Researcher: This site on an ATP-cone domain-containing protein from Candidatus Saccharibacteria mixes charged and greasy side chains, so a binder must cover nonpolar surface without stranding charges away from water.

The target: MNFVIKSNGVTEAYDSYKLEKSLIEAFRITKSPAGQAEHSTKYVLAEFQKWVQDKPEITSSDISRQVGKILGNIDPSTAYIFKNFKSII

The starting antibody Fv: VH: EVQLQQSGAELVRAGSSVKMSCKASGYTFRNYYINWVKQRPGQGLEWIGYINHGNGDTKYNEKFKGKTTLTVDKSSSTAYMQLRSLTSEDSAVYFCARANIFINPLLFTYWGQGTTLTVSS VL: DISMTQGTSSLSARLGDRVTISCRASQDVRWYLNWYQQKPDGTVSLLIYYTDNLHSGVPSRFSGSGSGTDYSLTISTLEQEDIATYFCQQGYSPPATFGGGTKLEIK

Here is the predicted structure of the unmutated complex.
């Protein structure tokens, strides 16, 4: 099944912001300092862009799995929290 | 490898319309935004808008509303831009550029080669 | 609209020089700042995204930095193939907007 984010320009910026918010919330739950959380969030989103840019189709499950994997490489505790969220987007 | 092939140069009269194309090849077209960018000499780059190939949703820069219409033909994996009521101000190179639907519609990862439009009086 | 200003429209440097191109946004664009390279033949390609991330295939001599409203692109050791015009672009808020470009020439 295609991952379908609401896809007009406002919605896409909102969807990007929504994934960012999910990452920030995971860092808040693990009590990471705000500056570190911002830096790590940028890193994860940039690495995810590298991975996703040539993918044909992905699902929300694929996003959770891959973002969780990238985050797990730098912060396993926060990655565990992130992967257990019911909604990432 | 993702490639965007744009239609050839156009020479058209003022007051008329033109429709140029941007054909995507590579793995899949439907999961991308196609953005359009105008470049006049000495004017830099201006974003015109984008179209979601999958569902046809568009977003336009207000400066280009009424001037432009963006469409897609899914069967040929081709996006189109129509410019109407042409004036000399429309003489420019027009690029199409791809953005990923899942992250940021305003990050232009792959660009077409550009279509030169010359509007004559 | 967020306006983007590149302070220098044209820059001449020698092969091997370190070159820095600046870009200022009229308001905070966070890290949503991208750089594009336009070769003399008109070909445009993504160089750096999200301030400092190199796009696939971009040589490591390119780097980006900045935050808030102030950003820069650096070429550590200028090479002949780097003759091009460089544009910054914010992707934070529609409409997307570009700097005026900096044309880099070898002297």
């Amino acid at each position: 099944m295609n991952f379908v984010i609401k896809s007009n320009g406002v919605t896409e910026a909102y969807d990007s912001y929504k994934l960012e918010k999910s990452l920030i919330e995971a860092f808040r739950i693990t009590k990471s300092p705000a500056g570190q959380a911002e830096h790590s969030t940028k890193y994860v989103l940039a690495e995810f862009q590298k991975w996703v840019q040539d993918k044909p189709e992905i699902t929300s499950s694929d996003i959770s799995r891959q973002v969780g994997k990238i985050l797990g490489n730098i912060d396993p505790s926060t990655a565990y929290i992130f992967k257990n969220f019911k909604s990432i987007i | 490898e993702v490639q965007l092939q744009q239609s050839g140069a156009e020479l058209v009269r003022a007051g008329s319309s033109v429709k140029m194309s941007c054909k995507a090849s590579g793995y899949t077209f439907r999961n991308y935004y196609i953005n359009w960018v105008k470049q006049r000499p000495g004017q830099g780059l201006e974003w015109i808008g984008y179209i979601n190939h999958g569902n046809g949703d568009t977003k336009y820069n207000e400066k280009f509303k009424g001037k432009t219409t963006l469409t897609v033909d899914k069967s040929s994996s081709t996006a189109y831009m129509q410019l109407r009521s042409l004036t000399s101000e429309d003489s420019a190179v027009y690029f199409c550029a791809r953005a990923n639907i899942f992250i940021n519609p305003l990050l232009f990862t792959y660009w077409g080669q550009g279509t030169t439009l010359t509007v004559s009086s | 609209d967020i306006s983007m200003t590149q302070g220098t429209s044209s820059l001449s440097a020698r092969l091997g020089d370190r070159v820095t191109i600046s870009c200022r946004a009229s308001q905070d664009v966070r890290w949503y700042l991208n750089w594009y390279q336009q070769k003399p033949d008109g070909t445009v390609s993504l160089l750096i995204y999200y301030t400092d991330n190199l796009h696939s295939g971009v040589p490591s001599r390119f780097s980006g930095s900045g935050s808030g409203t102030d950003y820069s692109l650096t070429i550590s050791t200028l090479e002949q193939e780097d003759i091009a015009t460089y544009f910054c672009q914010q992707g934070y808020s529609p409409p997307a907007t570009f700097g005026g470009g900096t044309k880099l020439e070898i002297k």

Modeller: All structures and binding effects here are computed, not measured. Numbering is sequential along each chain. H: and L: mark the binder's heavy and light chains; unprefixed residues are the target's.

Researcher: H:Asn52 in CDR-H2 has no steady contact, and L:Tyr50 in CDR-L2 rests on Ala46. How would H:p.Asn52Tyr/L:p.Tyr50Phe fare against the start?

Modeller: Likely better; it becomes the running best. H:Tyr52 lies against Asn2 and Phe3, hydrogen-bonding to the latter's backbone, while L:Phe50 covers Leu45 and Ala46. H:Ile101 also gains Tyr14, and H:Pro105 gains Tyr17. Broader packing may explain it, though neither mutation is isolated.

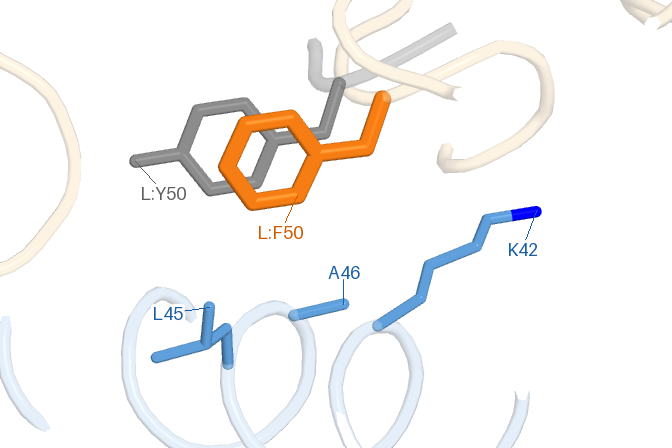
L:p.Tyr50Phe near Lys42, Leu45 and Ala46, with the old side chain gray, the new orange and target residues blue. In every panel, a dashed line is a polar contact in that particular model; the description keeps to bonds found in a majority of the models.

Researcher: In CDR-L1, L:Trp31 hydrogen-bonds to Glu38 and lies against it, Lys42 and Leu45; L:Tyr32 hydrogen-bonds to Glu20. Is L:p.Trp31Glu/L:p.Tyr32Ser tolerated without loss of affinity?

Modeller: No, predicted affinity falls sharply, and no reliable pose emerges. Both rings vanish, and the new carboxylate may repel Glu38.

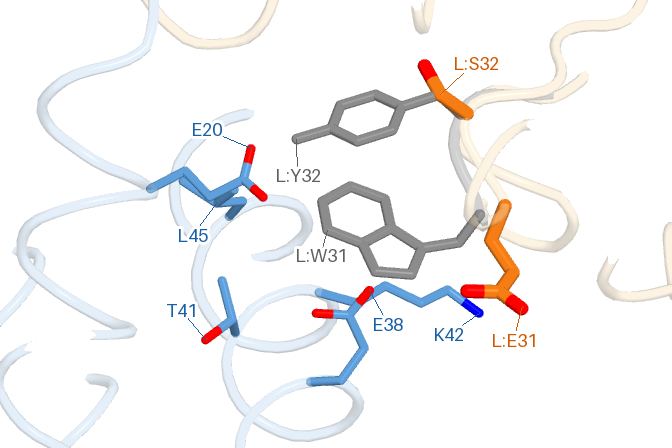
L:p.Trp31Glu/L:p.Tyr32Ser overlaid on the earlier pose, near Glu20, Glu38 and Lys42.

Researcher: H:Tyr32 in CDR-H1 grazes Val52, Gln53 and Lys55, and L:Trp31 holds Glu38, Lys42 and Leu45. True or false: H:p.Tyr32Phe/L:p.Trp31Gln changes binding very little.

Modeller: False; predicted binding deteriorates greatly, with the pose uncertain. Glutamine can donate a hydrogen bond but probably cannot replace the indole's broad face.

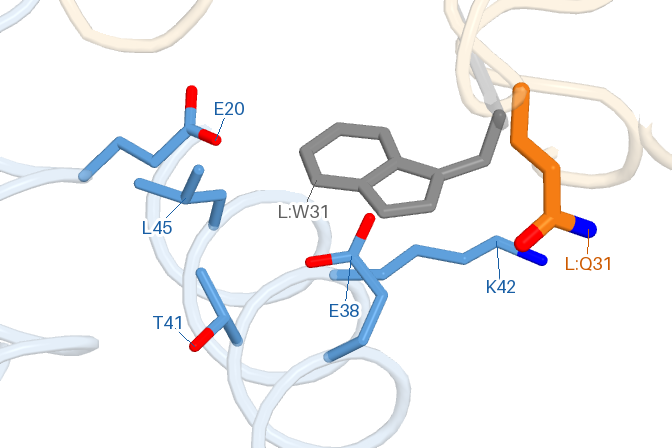
L:p.Trp31Gln overlaid on the earlier pose, near Glu38, Lys42 and Leu45.

Researcher: H:Phe102 in CDR-H3 nestles among Val4, Tyr14, Ile58, Ile63 and Ile89, its backbone hydrogen-bonding to Tyr14. Changing it along with L:Trp31, how would H:p.Phe102Glu/L:p.Trp31Gly fare?

Modeller: Likely far worse, without a dependable pose. Burying a charge in that greasy pocket should be costly, and glycine leaves nothing to cover Lys42.

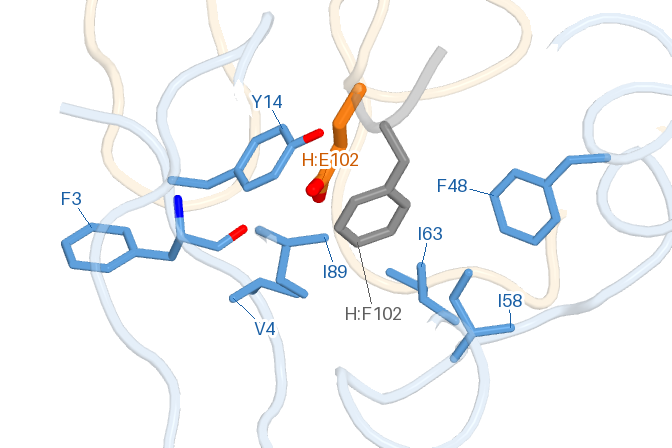
H:p.Phe102Glu overlaid on the earlier pose, near Val4, Tyr14, Ile58 and Ile63.

Researcher: H:Tyr27 in CDR-H1 rests on Pro56, and L:His55 in CDR-L2 brushes Gln53. Is H:p.Tyr27Phe/L:p.His55Gln tolerated?

Modeller: Yes, and predicted affinity even improves, making this the running best. H:Phe27 only skims Pro56, and L:Gln55 skims Gln49 and Gln53. However, H:Thr28 gains a backbone-to-backbone hydrogen bond with Pro56 and contact with Glu57, so the benefit may be indirect.

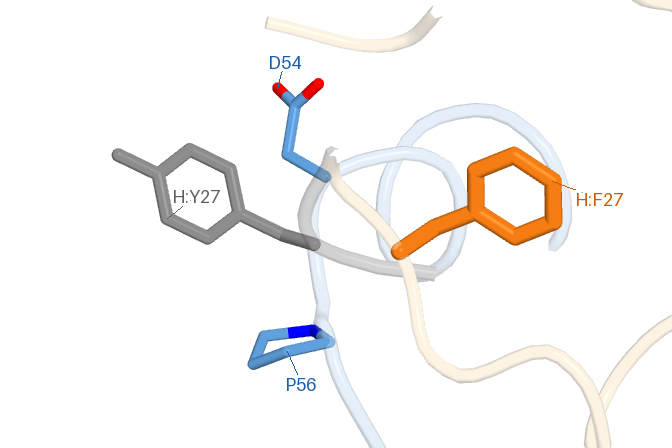
H:p.Tyr27Phe near Asp54 and Pro56.

Researcher: Framework residue L:Tyr49 covers Ala46 and Gln49 and hydrogen-bonds to the Ala46 backbone; L:Gly91 in CDR-L3 grazes Tyr17. True or false: L:p.Tyr49Leu/L:p.Gly91Asn changes binding very little.

Modeller: False; predicted binding deteriorates. L:Leu49 keeps the packing but loses the hydrogen bond, a plausible cause, and L:Asn91 finds no lasting partner. H:Pro105 also leaves Ser16, though H:Tyr33 gains a hydrogen bond there.

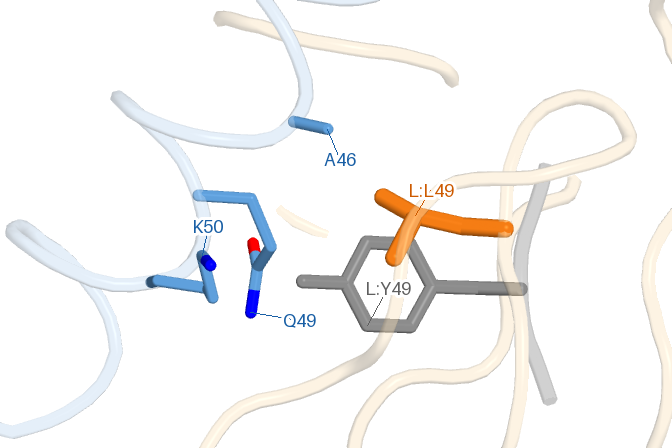
L:p.Tyr49Leu near Ala46, Gln49 and Lys50.

Researcher: H:Tyr32 lightly touches Val52 and Gln53, while L:Trp31 still spans Glu38, Lys42 and Leu45. How would H:p.Tyr32Gln/L:p.Trp31Asn fare?

Modeller: Likely much worse, with no trustworthy placement. Asparagine is probably too small to cover that stretch of helix, though the heavy-chain mutation may contribute.

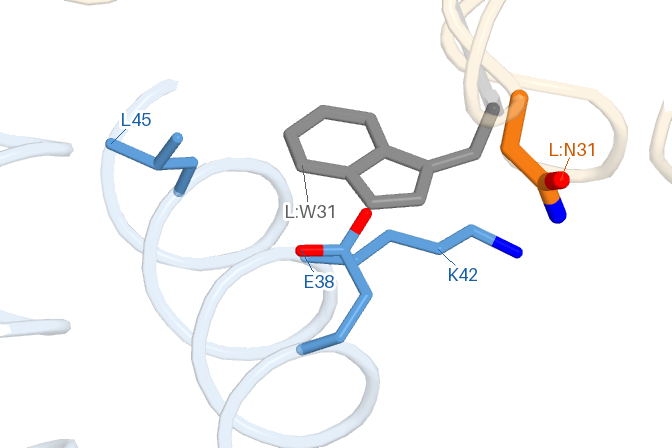
L:p.Trp31Asn overlaid on the earlier pose, near Glu38, Lys42 and Leu45.

Researcher: H:Ile103 in CDR-H3 sits against Phe48, Gln49 and Val52, and L:Tyr49 holds Ala46 and Gln49. Is H:p.Ile103Tyr/L:p.Tyr49Trp tolerated?

Modeller: No, much of the predicted affinity is lost, and the pose is unresolved. Larger side chains may crowd the helix, and tryptophan lacks the hydroxyl suited to the Ala46 backbone.

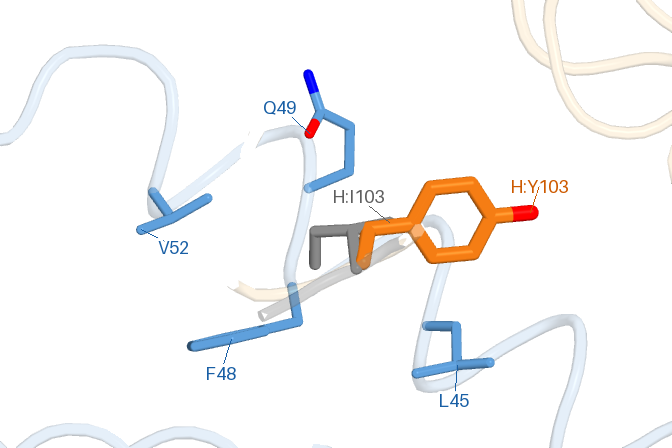
H:p.Ile103Tyr overlaid on the earlier pose, near Phe48, Gln49 and Val52.

Researcher: In the running best, neither H:Tyr52 nor H:Asp57 in CDR-H2 has a steady contact. True or false: H:p.Tyr52Arg/H:p.Asp57Met changes binding very little.

Modeller: False; predicted binding weakens. The pose shifts, H:Arg52 just reaches Glu12, and H:Met57 has no stable partner. H:Phe27 gains packing on Pro56 and H:Thr109 a hydrogen bond to Gln49, so the contacts leave the loss unexplained.

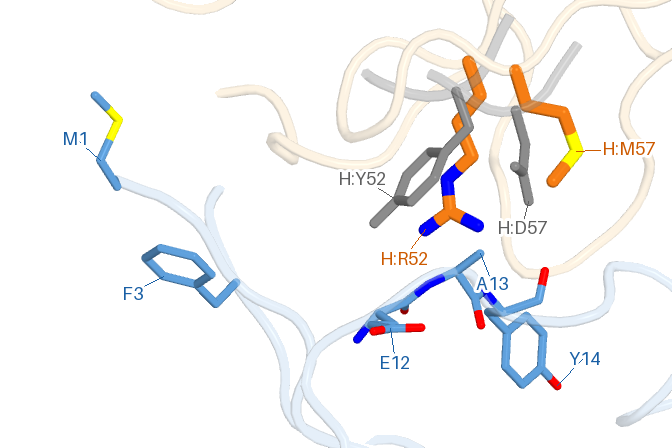
H:p.Tyr52Arg/H:p.Asp57Met near Phe3, Glu12 and Tyr14.

Researcher: L:Tyr32 hydrogen-bonds to Glu20, and L:Tyr49 to the Ala46 backbone. How would L:p.Tyr32Asp/L:p.Tyr49Ser fare?

Modeller: Likely far worse, with no convincing pose. Aspartate would face a like charge on Glu20, and serine is probably too short to reach Ala46.

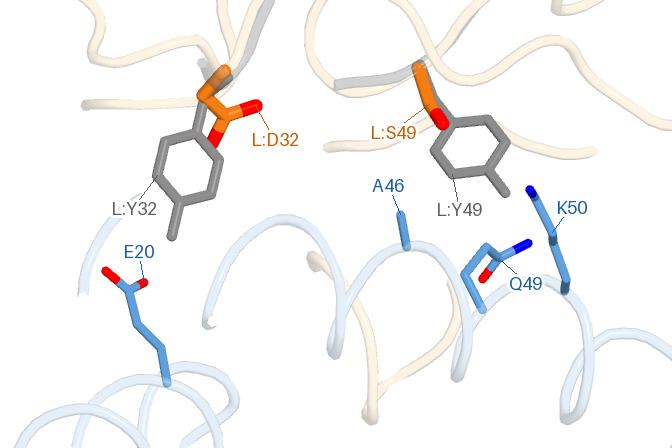
L:p.Tyr32Asp/L:p.Tyr49Ser overlaid on the earlier pose, near Glu20, Ala46 and Gln49.

Researcher: H:Phe102 contacts Val4, Tyr14, Ile58 and Ile63, while L:Ser56 in CDR-L2 brushes Gln53. Is H:p.Phe102Trp/L:p.Ser56Tyr tolerated?

Modeller: No, predicted affinity drops steeply, and the placement is unreliable. The pocket may be too tight for an indole, although the added tyrosine could also interfere.

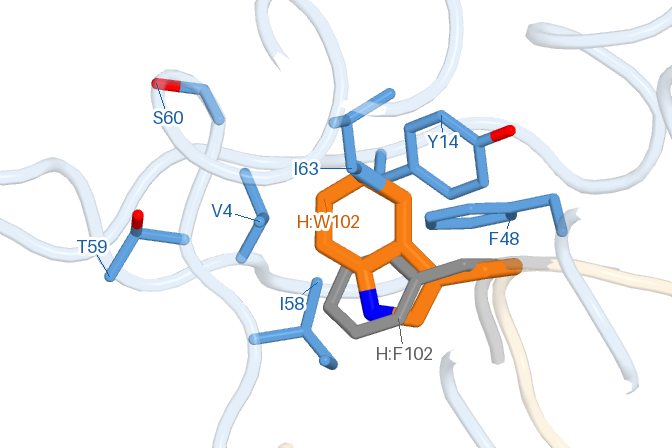
H:p.Phe102Trp near Val4, Tyr14, Ile58 and Ile63.

Researcher: H:Asp57 has no regular partner, and L:Arg30 in CDR-L1 forms salt bridges with Glu20 and Glu38. True or false: H:p.Asp57Ile/L:p.Arg30Thr changes binding very little.

Modeller: False; predicted binding deteriorates badly, leaving the pose in doubt. Short, neutral threonine cannot form those salt bridges, which seems the likelier cause.

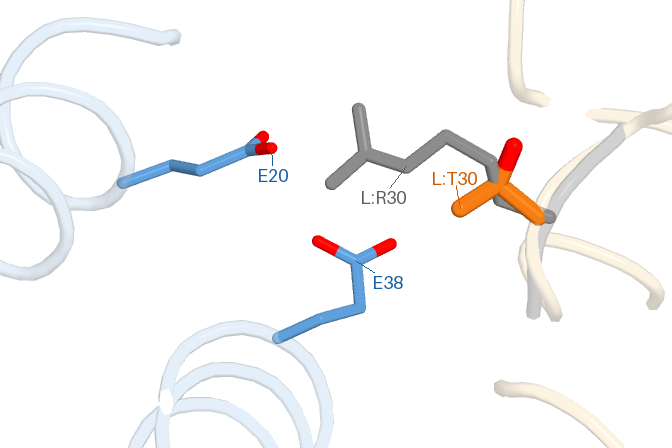
L:p.Arg30Thr overlaid on the earlier pose, near Glu20 and Glu38.

Researcher: L:Tyr32 still hydrogen-bonds to Glu20. How would L:p.Tyr32Lys fare?

Modeller: Likely far better; it becomes the running best. L:Lys32 forms a salt bridge with Glu20, and H:Phe102 regains Ile89. This lone mutation earns the credit, probably because a flexible cation complements the carboxylate better than a neutral hydroxyl or the earlier serine and aspartate.

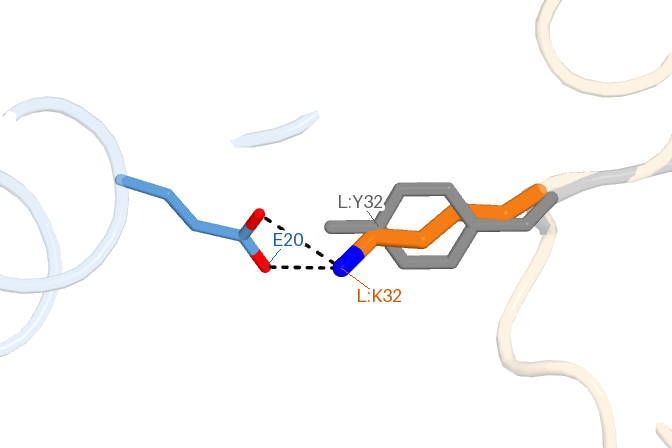
L:p.Tyr32Lys near Glu20.

Researcher: H:Phe27 skims Pro56, and L:Arg30 now pairs only with Glu38. Is H:p.Phe27Thr/L:p.Arg30Asp tolerated?

Modeller: No, the predicted loss is large, and no credible pose appears. Reversing the charge probably turns attraction to Glu38 into repulsion; the ring's removal may also matter.

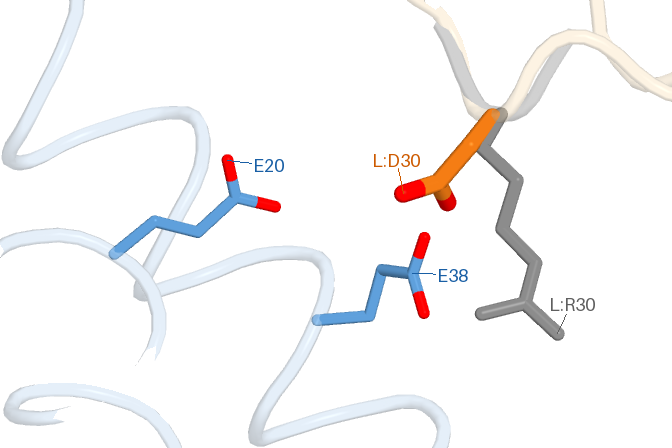
L:p.Arg30Asp overlaid on the earlier pose, near Glu20 and Glu38.

Researcher: H:Arg98 in CDR-H3 grazes Gln53, and H:Phe102 sits among Tyr14, Ile58, Ile63 and Ile89. True or false: H:p.Arg98Gln/H:p.Phe102His changes binding very little.

Modeller: False; predicted binding is much weaker and the pose uncertain. Histidine's polar ring may suit those isoleucines poorly, though losing the arginine could count too.

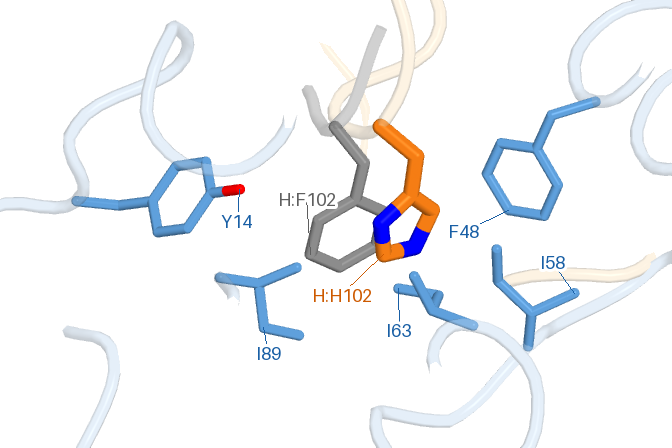
H:p.Phe102His overlaid on the earlier pose, near Tyr14, Ile58, Ile63 and Ile89.

Researcher: H:Arg98 grazes Gln53, as L:Tyr92 in CDR-L3 does Tyr17. How would H:p.Arg98Tyr/L:p.Tyr92Phe fare?

Modeller: Likely far worse. Neither new ring holds a contact. Other CDR-H3 residues gain Gln49 and Gln53, but H:Thr28 loses Pro56 and Glu57, and H:Asn55 loses Phe3. Perhaps the arginine supports the heavy-chain loops' arrangement.

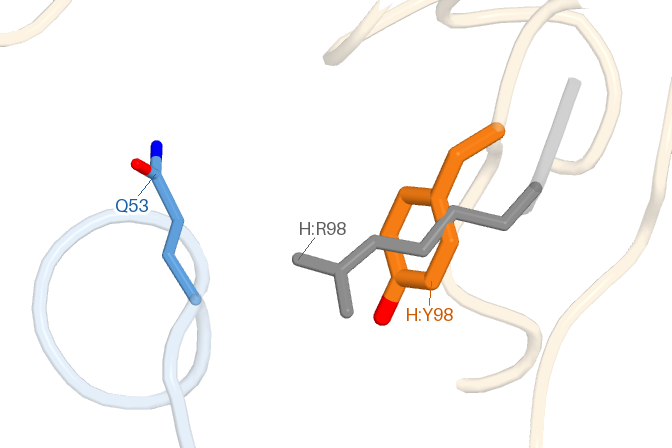
H:p.Arg98Tyr near Gln53.

Researcher: H:Gly54 in CDR-H2 brushes Phe3, and L:Tyr49 retains its hold on Ala46 and Gln49. Is H:p.Gly54Ser/L:p.Tyr49Arg tolerated?

Modeller: No, predicted affinity falls heavily, without a settled pose. Arginine probably cannot reproduce tyrosine's ring and hydroxyl placement, and serine might strain the loop.

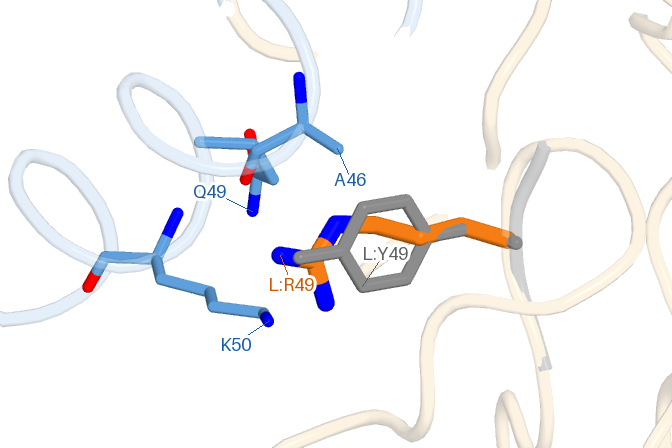
L:p.Tyr49Arg overlaid on the earlier pose, near Ala46, Gln49 and Lys50.

Researcher: L:Trp31 hydrogen-bonds to Glu38 and lies against it and Lys42. True or false: L:p.Trp31Arg changes binding very little.

Modeller: False; predicted binding deteriorates greatly, with no reliable pose. This mutation alone suffices, despite offering Glu38 a positive charge. Together with the other replacements here, it suggests that the indole's shape and hydrogen bond are needed in combination.

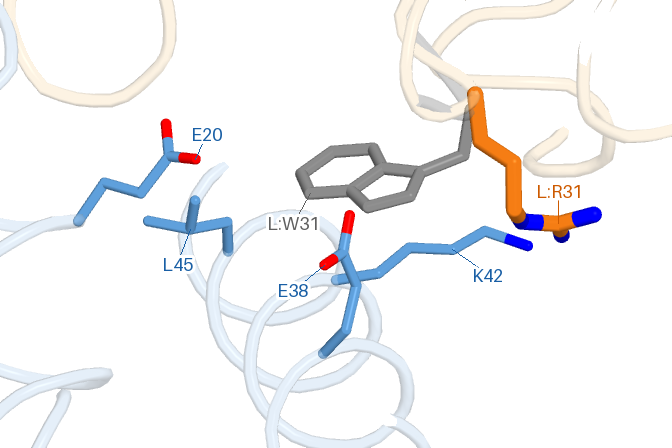
L:p.Trp31Arg overlaid on the earlier pose, near Glu20, Glu38 and Lys42.

Researcher: Which design is best overall?

Modeller: The mutant carrying H:p.Tyr27Phe/H:p.Asn52Tyr/L:p.Tyr32Lys/L:p.Tyr50Phe/L:p.His55Gln, predicted to bind far better than the start, with a confidently modelled interface.

Its sequence: VH: EVQLQQSGAELVRAGSSVKMSCKASGFTFRNYYINWVKQRPGQGLEWIGYIYHGNGDTKYNEKFKGKTTLTVDKSSSTAYMQLRSLTSEDSAVYFCARANIFINPLLFTYWGQGTTLTVSS VL: DISMTQGTSSLSARLGDRVTISCRASQDVRWKLNWYQQKPDGTVSLLIYFTDNLQSGVPSRFSGSGSGTDYSLTISTLEQEDIATYFCQQGYSPPATFGGGTKLEIK

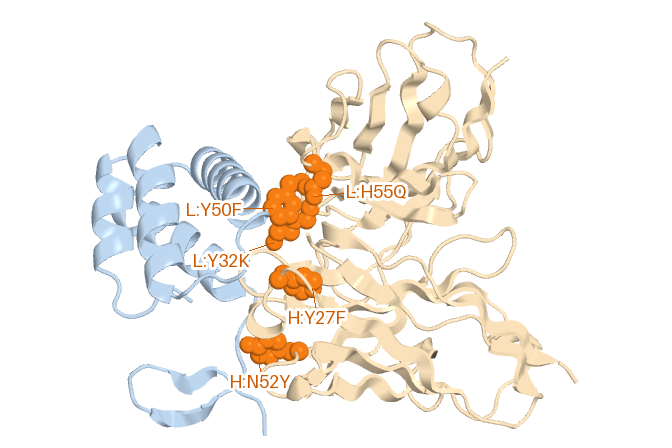
The final complex, with the target pale blue, the binder pale orange and side chains differing from the start as orange spheres.

Researcher: What does this target want from a binder?

Modeller: The predictions favor cations facing its glutamates, L:Lys32 at Glu20 and L:Arg30 at Glu38, with L:Asp52 answering Lys42. Between those cations they favor tryptophan at L:31. Along the helix they favor L:Tyr49, which reaches the Ala46 backbone, and nonpolar L:Phe50 and H:Ile103. The pocket of Tyr14, Ile58, Ile63 and Ile89 appears to suit phenylalanine at H:102, while H:Thr28 holds the Pro56 backbone.

They disfavor acids facing the glutamates, polar or larger side chains in the pocket, and replacing L:Trp31, L:Tyr49 or H:Arg98. The firmest evidence concerns L:Lys32 and L:Trp31, the only positions mutated alone.